# Nanobody variants against a clostridial bis(5'-nucleosyl)-tetraphosphatase

The starting design is a nanobody (VHH) modelled against the asymmetrical bis(5'-nucleosyl)-tetraphosphatase from Clostridia, which it meets with all three CDRs and part of its framework.

Target sequence: MKYEISCGGVVFTRIEGKILYVIIKSLEGYYGFPKGHMEGNETEEQTALREIFEETGLKVKLLPGFKTIVEYPLPKKEGVTKRVIYFAAEYENQEITYQKEELHGVYLMTYEEAMDVFQFENNRRVLKKVNEFINNIKY

Starting nanobody: EVQLVESGGGLVQPGGSLTLSCAASGFTFSTYYMAWYRQAPGKKRELVAFINNGGRTRYMDSVKGRFTISRDNAKNSVYLQMNSLRAEDTAVYYCAAVDISSEEISWGQGTLVTVSS

Co-folded model of the target and the binder:
């Protein structure tokens, strides 16, 4: 196998006209987005929806026209490239739930708050692309 | 092979200070983020302090203002200066190297810090 594939999404909501992003904090202490491995015969979209629900309790709608991919080699699996496929996903009027055994927390953040807490540049790059996309789709 | 060797742990009284050191080898040090974790008896390992390859730092809330992480890329070393130590800081402290792209963590073997009268 040359690729190890995960799917997830940059989840957002609008509260009083402001865009807020759903940011997870891993047990290892790093901020990021919900994602996970494809299972069975899932499509990329089905995987993203399932992982977002499993990690945040949120039922979201994926935005048509947005998909971004991050790739990097896996240092402990020679010849294997990790591919993460991110969608942009919106929800309304739902409470976040998560399992403390799997995540340190799940937070609503503005763009600037998320950019400040991210430790990994790939997450900043992905969020920037989604933020630009969702701010431009009302023309 | 990633190798991380911690030193500087020991027994210290409350209010005291210790400096932990971590010598790194087997990888290109400047391309990794570095961190200190700790694990107290019966608890999960937790991130204490983090430093990226450009020197930006993050701390867990309970150690802010008391602990300082630093790195010396020329010596392939990372340090944790621990001041105003409390009993709750008693733990095995682990040096960690974090691959920037994959976010995978490599661990040292740990050094014990005991804060007791």
């Amino acid at each position: 196998m040359k690729y190890e594939i995960s799917c997830g999404g940059v989840v957002f909501t609008r509260i009083e006209g402001k865009i807020l992003y759903v940011i997870i904090k891993s047990l290892e202490g790093y901020y990021g987005f919900p994602k996970g491995h494809m299972e069975g015969n899932e499509t990329e979209e089905q995987t993203a929806l399932r992982e977002i629900f499993e990690e945040t309790g949120l039922k979201v709608k994926l935005l048509p026209g947005f998909k971004t991919i991050v790739e990097y080699p896996l240092p402990k699996k020679e010849g294997v490239t990790k591919r993460v496929i991110y969608f942009a996903a919106e929800y309304e009027n739902q409470e976040i739930t998560y399992q403390k055994e799997e995540l340190h927390g799940v937070y609503l953040m503005t763009y600037e708050e998320a950019m400040d807490v991210f430790q990994f540049e790939n997450n900043r790059r992905v969020l920037k692309k989604v933020n630009e996309f969702i701010n431009n789709i009302k023309y | 092979e990633v190798q991380l060797v911690e030193s500087g742990g020991g027994l210290v009284q409350p209010g005291g200070s210790l400096t932990l050191s971590c010598a790194a080898s087997g990888f290109t040090f400047s391309t990794y983020y570095m961190a200190w974790y700790r694990q107290a008896p019966g608890k999960k390992r937790e991130l204490v302090a983090f430093i990226n390859n450009g020197g930006r730092t993050r701390y867990m809330d309970s150690v802010k203002g008391r602990f300082t992480i630093s790195r010396d890329n020329a010596k392939n070393s990372v340090y944790l200066q621990m001041n105003s130590l409390r009993a709750e800081d008693t733990a095995v402290y682990y040096c960690a190297a974090v691959d920037i792209s994959s976010e995978e963590i490599s661990w040292g073997q740990g050094t014990l810090v005991t804060v007791s009268s």

Numbering is sequential along each chain, with no antibody scheme applied. The binder's Tyr33, Val98 and Glu103 gather around target Phe120, while its Phe50 lies against target Tyr30 and Gln119. Framework residues Tyr37 and Leu47 cover the target's Glu28 to Tyr30 segment, and CDR3 reaches across to target Tyr72 and Pro75. In CDR2, Arg58 hydrogen-bonds to the backbone of target Asp116, and Arg56 sits near the like-charged target Arg124.

All structures are predicted, and every effect on binding comes from a computed interface score rather than an experiment. Each candidate is made from, and compared with, the best design so far, called the parent.

## I100P

The CDR3 mutation I100P is far superior by the score, and this candidate becomes the parent. Isoleucine and proline both only graze target Phe120, and binder Val98 loses its contact with target Tyr30, so the contacts do not explain the gain. Proline restricts backbone rotation and may hold the loop in a shape that suits the target.

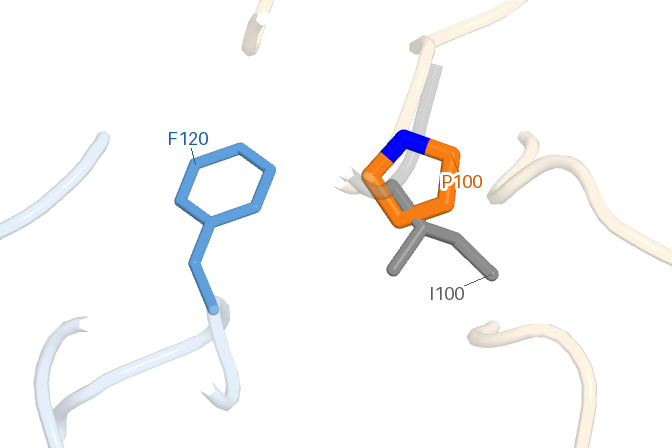
I100P beside target Phe120, with the old side chain in gray, the new one in orange and the target in blue. Only one of the repeated predictions is pictured each time, with dashes for its possible hydrogen bonds; a bond that most other predictions lack is treated as absent in the text.

## S101T

S101T, at the next CDR3 position, gives a candidate that is superior by the score and is carried forward with Pro100. Both side chains rest against target Tyr72. Threonine keeps the hydroxyl and adds a methyl group, which may fit the aromatic ring more closely or further stiffen the loop.

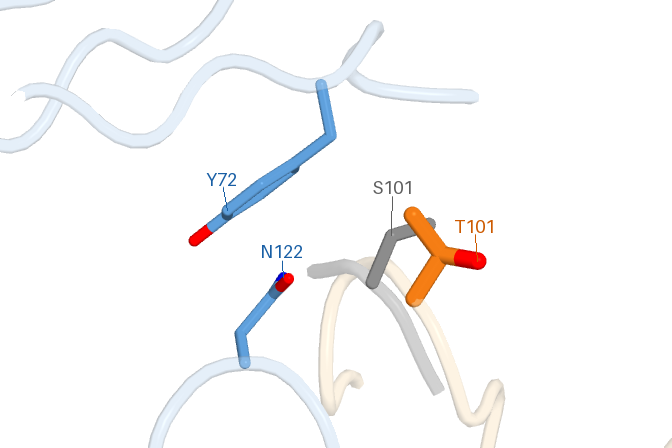
S101T with target Tyr72 and Asn122.

## P100E

With P100E, the candidate is far inferior by the score, so Pro100 stays. Glutamate makes the same marginal contact with target Phe120 as proline. Both a nonpolar and an acidic residue now trail proline here, which suggests that its backbone constraint is what matters.

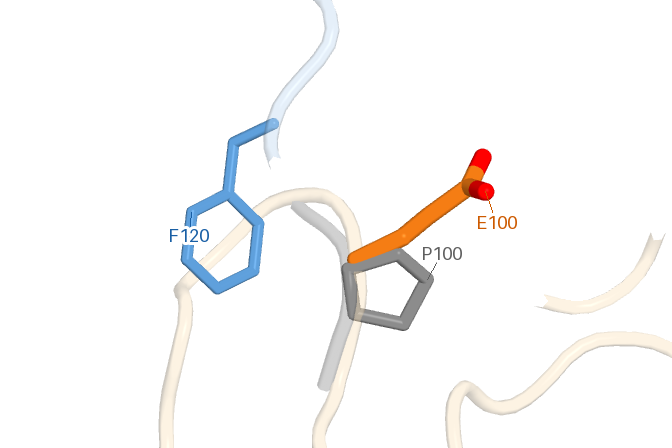
P100E next to target Phe120.

## E103V

By the score, E103V in CDR3 is far inferior, and the parent is kept. Glu103 lies against target Phe120, but the valine candidate cannot be placed reliably on the target, leaving no new contacts to compare. A nonpolar side chain that branches close to the backbone may be a poor fit for this part of the loop.

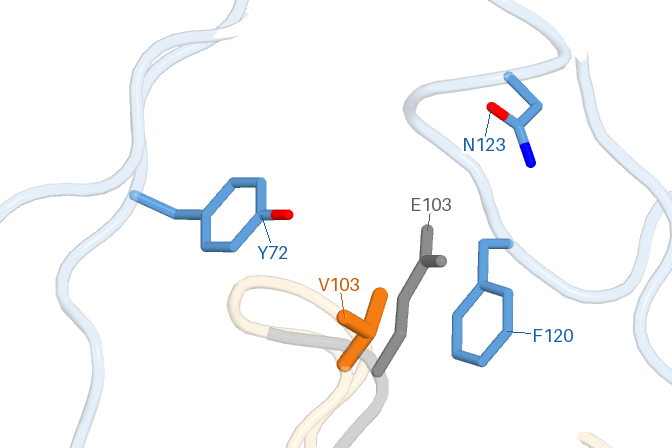
E103V among target Tyr72, Phe120 and Asn123.

## V98Y

V98Y, near the start of CDR3, is far inferior by the score and is dropped. In the parent, Val98 touches target Phe120; with tyrosine, the modelled complex is too uncertain to interpret. The large ring plausibly needs more room than this position offers.

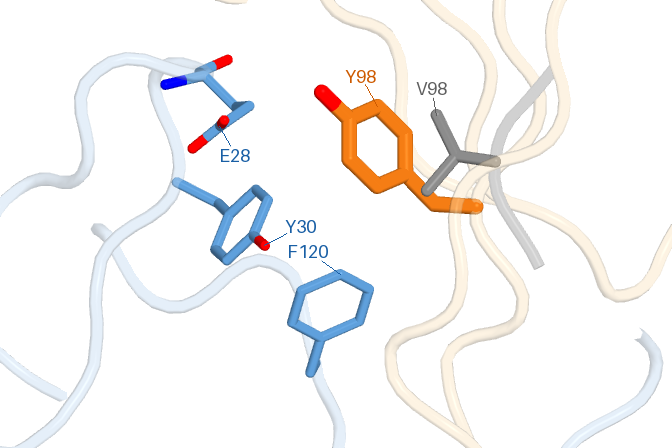
V98Y with target Glu28, Tyr30 and Phe120.

## P100I

P100I restores the starting residue, now alongside Thr101, and the result is far inferior by the score. Position 100 still only brushes target Phe120. Elsewhere, binder Arg56 gains a hydrogen bond to the backbone of target Asp116 and binder Ser102 gains contact with target Pro75, while binder Ile105 loses contact with target Tyr30. Neither the added contacts nor Thr101 makes up for the proline, which is retained.

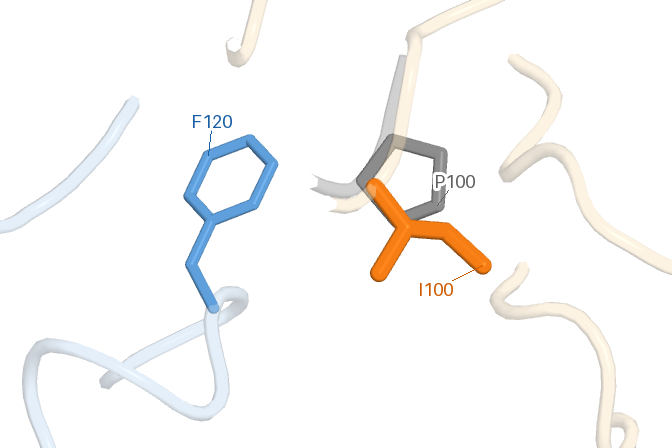
P100I alongside target Phe120.

## R58Q

In CDR2, R58Q is superior by the score and joins Pro100 and Thr101 in the parent. Arginine hydrogen-bonds to the backbone of target Asp116 and Val117 and leans on Val117. Glutamine keeps the Val117 backbone bond and also engages target Gln119, through both packing and a hydrogen bond. An amide can donate and accept hydrogen bonds, which probably suits a site offering both backbone groups and another glutamine.

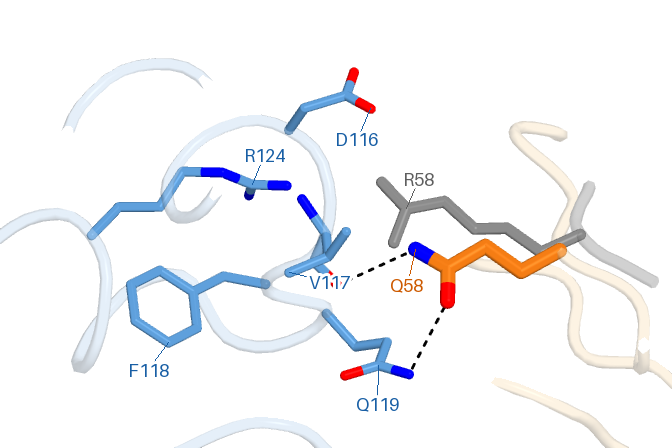
R58Q with target Asp116, Val117, Phe118, Gln119 and Arg124.

## V98L

The V98L candidate is far inferior by the score, and Val98 remains. Leucine contacts target Tyr30 where valine contacts Phe120, and binder Thr101 comes away from target Tyr72. Taken with the tyrosine result, this suggests a tight space in which even one extra carbon shifts CDR3.

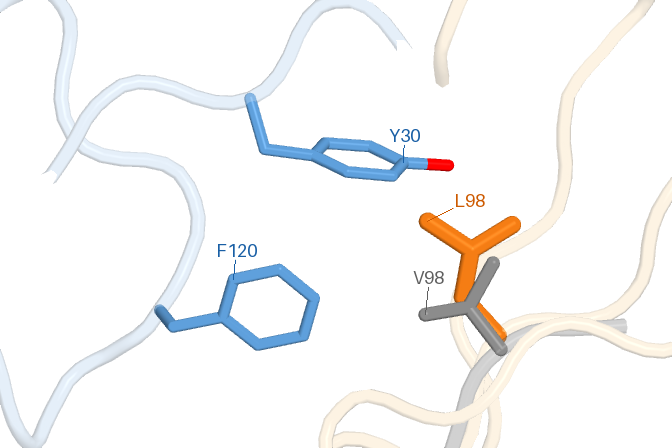
V98L near target Tyr30 and Phe120.

## Q58I

Q58I proves far inferior by the score and is not kept. Isoleucine still lies against target Gln119, but its side chain cannot form glutamine's hydrogen bonds to that residue or to the Val117 backbone. A new bond from binder Arg56 to the backbone of target Phe118 does not compensate. Packing alone appears insufficient at position 58.

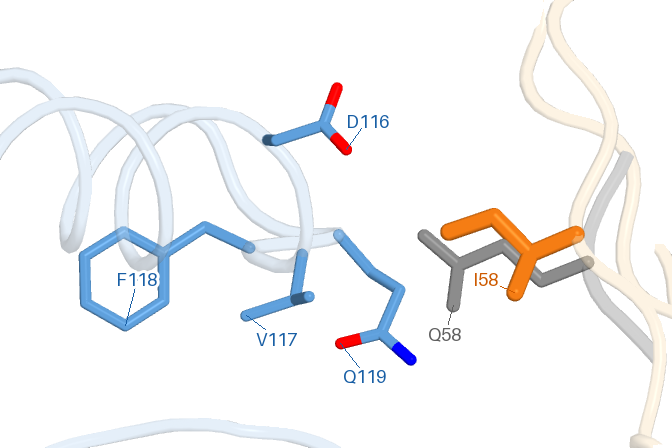
Q58I beside target Asp116, Val117, Phe118 and Gln119.

## E104D

E104D in CDR3 leaves the score about level, so the parent keeps Glu104. Glutamate rests against target Lys76, while the shorter aspartate holds that contact, adds a salt bridge to the lysine and touches target Pro75. The extra contacts bring no clear benefit, perhaps because pairing the charges costs them favorable interactions with water.

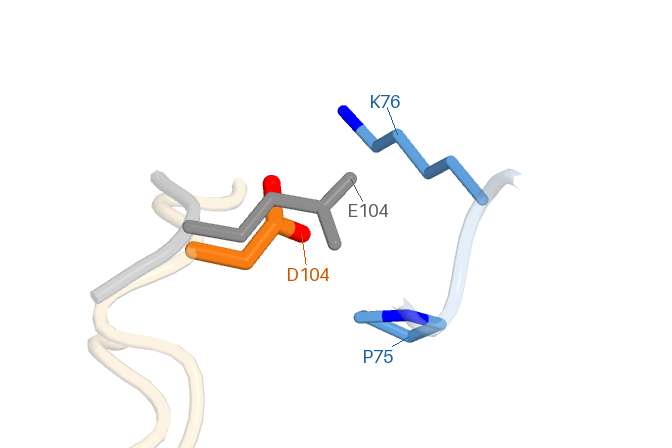
E104D with target Pro75 and Lys76.

## S102G

The score rates S102G about equal to the parent, and Ser102 stays. Serine contacts target Tyr72 and Pro75, whereas glycine only skims Phe120. The neighboring binder Glu103 leaves Phe120, settles against target Tyr72 and Leu74, and hydrogen-bonds to Tyr72. CDR3 seems to exchange one set of contacts for another of similar worth.

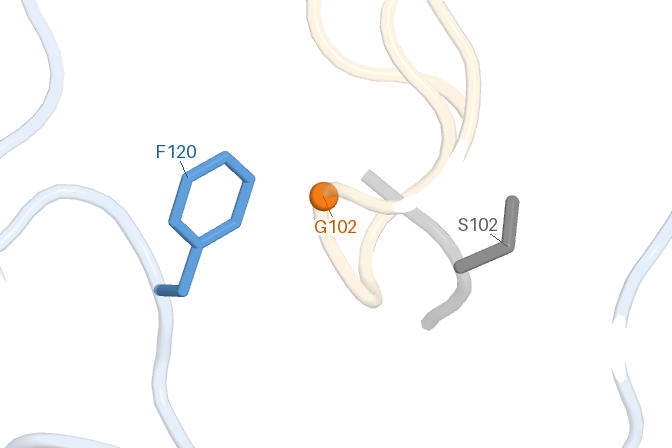
S102G near target Phe120, with the old binder laid onto the new pose.

## Q58H

Q58H is inferior by the score, leaving the parent unchanged. Histidine sits against target Val117 and Gln119 and bonds to the Asp116 backbone, while binder Arg56 gains a bond to the backbone of target Met115. Glutamine's hydrogen bonds to Val117 and Gln119 are lost. Arginine, isoleucine and histidine all lack the bond to Gln119, making it a likely source of glutamine's advantage.

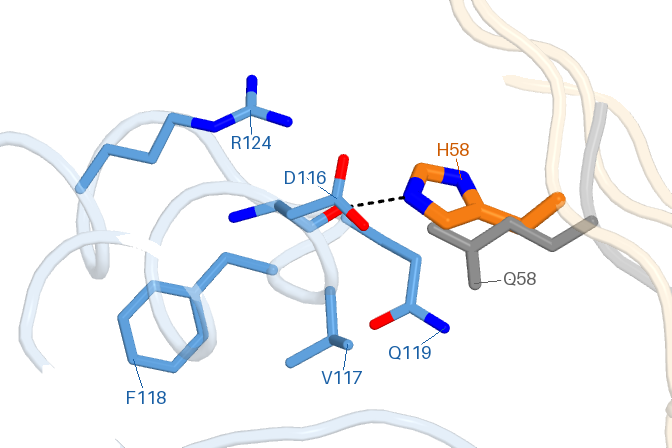
Q58H among target Asp116, Val117, Phe118, Gln119 and Arg124.

## F50N

The CDR2 mutation F50N is inferior by the score and is set aside. The phenyl ring lies against target Tyr30 and Gln119, which the smaller asparagine hardly reaches. Binder Tyr37 also loses its packing and hydrogen bond with Tyr30, although binder Tyr33 gains a bond to the Gln119 backbone. Phe50 probably both fills this space and supports the neighboring framework contact.

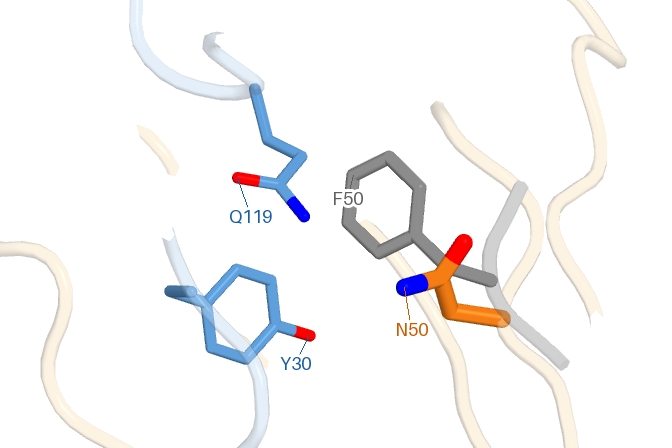
F50N with target Tyr30 and Gln119.

## E103S

With E103S, the candidate is roughly tied with the parent by the score, and Glu103 is retained. Serine preserves the contact with target Phe120, while binder Tyr37 loses its packing against target Tyr30. Glutamate's charge and length therefore seem dispensable, which points to branching or lost polarity as the trouble with valine.

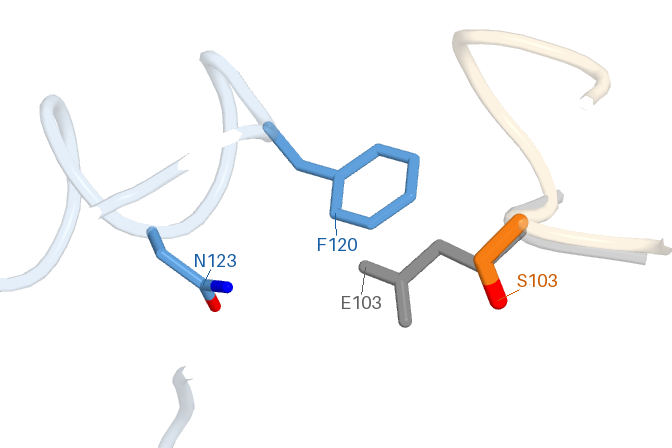
E103S beside target Phe120 and Asn123.

## Y33W

Y33W in CDR1 comes out far inferior by the score, so Tyr33 stays. Tyrosine sits against target Phe120, but the tryptophan candidate has no dependable predicted arrangement on the target. The wider ring system may crowd the site, though loss of the hydroxyl could also matter.

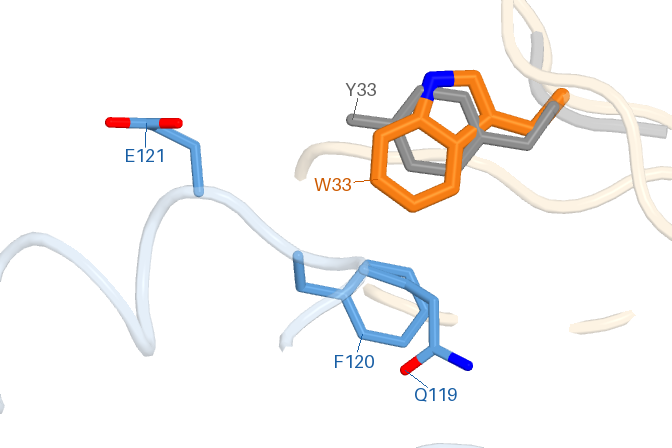
Y33W with target Gln119, Phe120 and Glu121.

## I100P, S101T and R58Q together

The best design in the series carries I100P, S101T and R58Q, and it is far superior to the starting design by the score. Its interface is predicted with confidence. In this model, binder Lys44 hydrogen-bonds to the backbone of target Lys100, and binder Arg56 forms a salt bridge with target Asp116 while remaining near Arg124. Neither binder position is varied, so their contributions are unknown.

Final nanobody: EVQLVESGGGLVQPGGSLTLSCAASGFTFSTYYMAWYRQAPGKKRELVAFINNGGRTQYMDSVKGRFTISRDNAKNSVYLQMNSLRAEDTAVYYCAAVDPTSEEISWGQGTLVTVSS

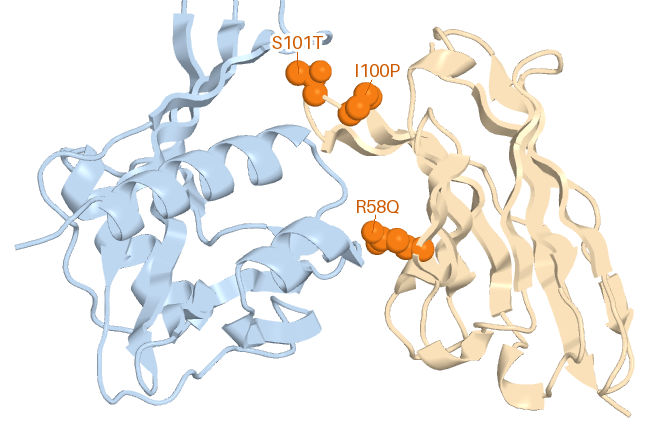
The whole final complex, with the target in pale blue, the binder in pale orange and the side chains changed by I100P, S101T and R58Q as orange spheres.

## What this target wants from a binder

The predictions favor a close fit around the target's aromatic residues. Target Phe120 is best met by Tyr33, a compact Val98 and a polar residue at binder position 103, either glutamate or serine. Target Tyr30 is covered by the binder's Phe50 and Tyr37, and against target Tyr72, threonine is preferred to serine at binder position 101.

They also favor proline at binder position 100, probably for loop shape, and glutamine at 58, where the amide hydrogen-bonds to target Gln119 and the Val117 backbone. Binder positions 102 and 104 are more forgiving, accepting glycine and aspartate respectively without clear gain or loss.

The changes to avoid, by these predictions, are larger side chains at 33 and 98, valine at 103, a small polar residue in place of Phe50, a nonpolar residue at 58 and replacement of Pro100. Added contacts, even a salt bridge, do not by themselves mean stronger predicted binding.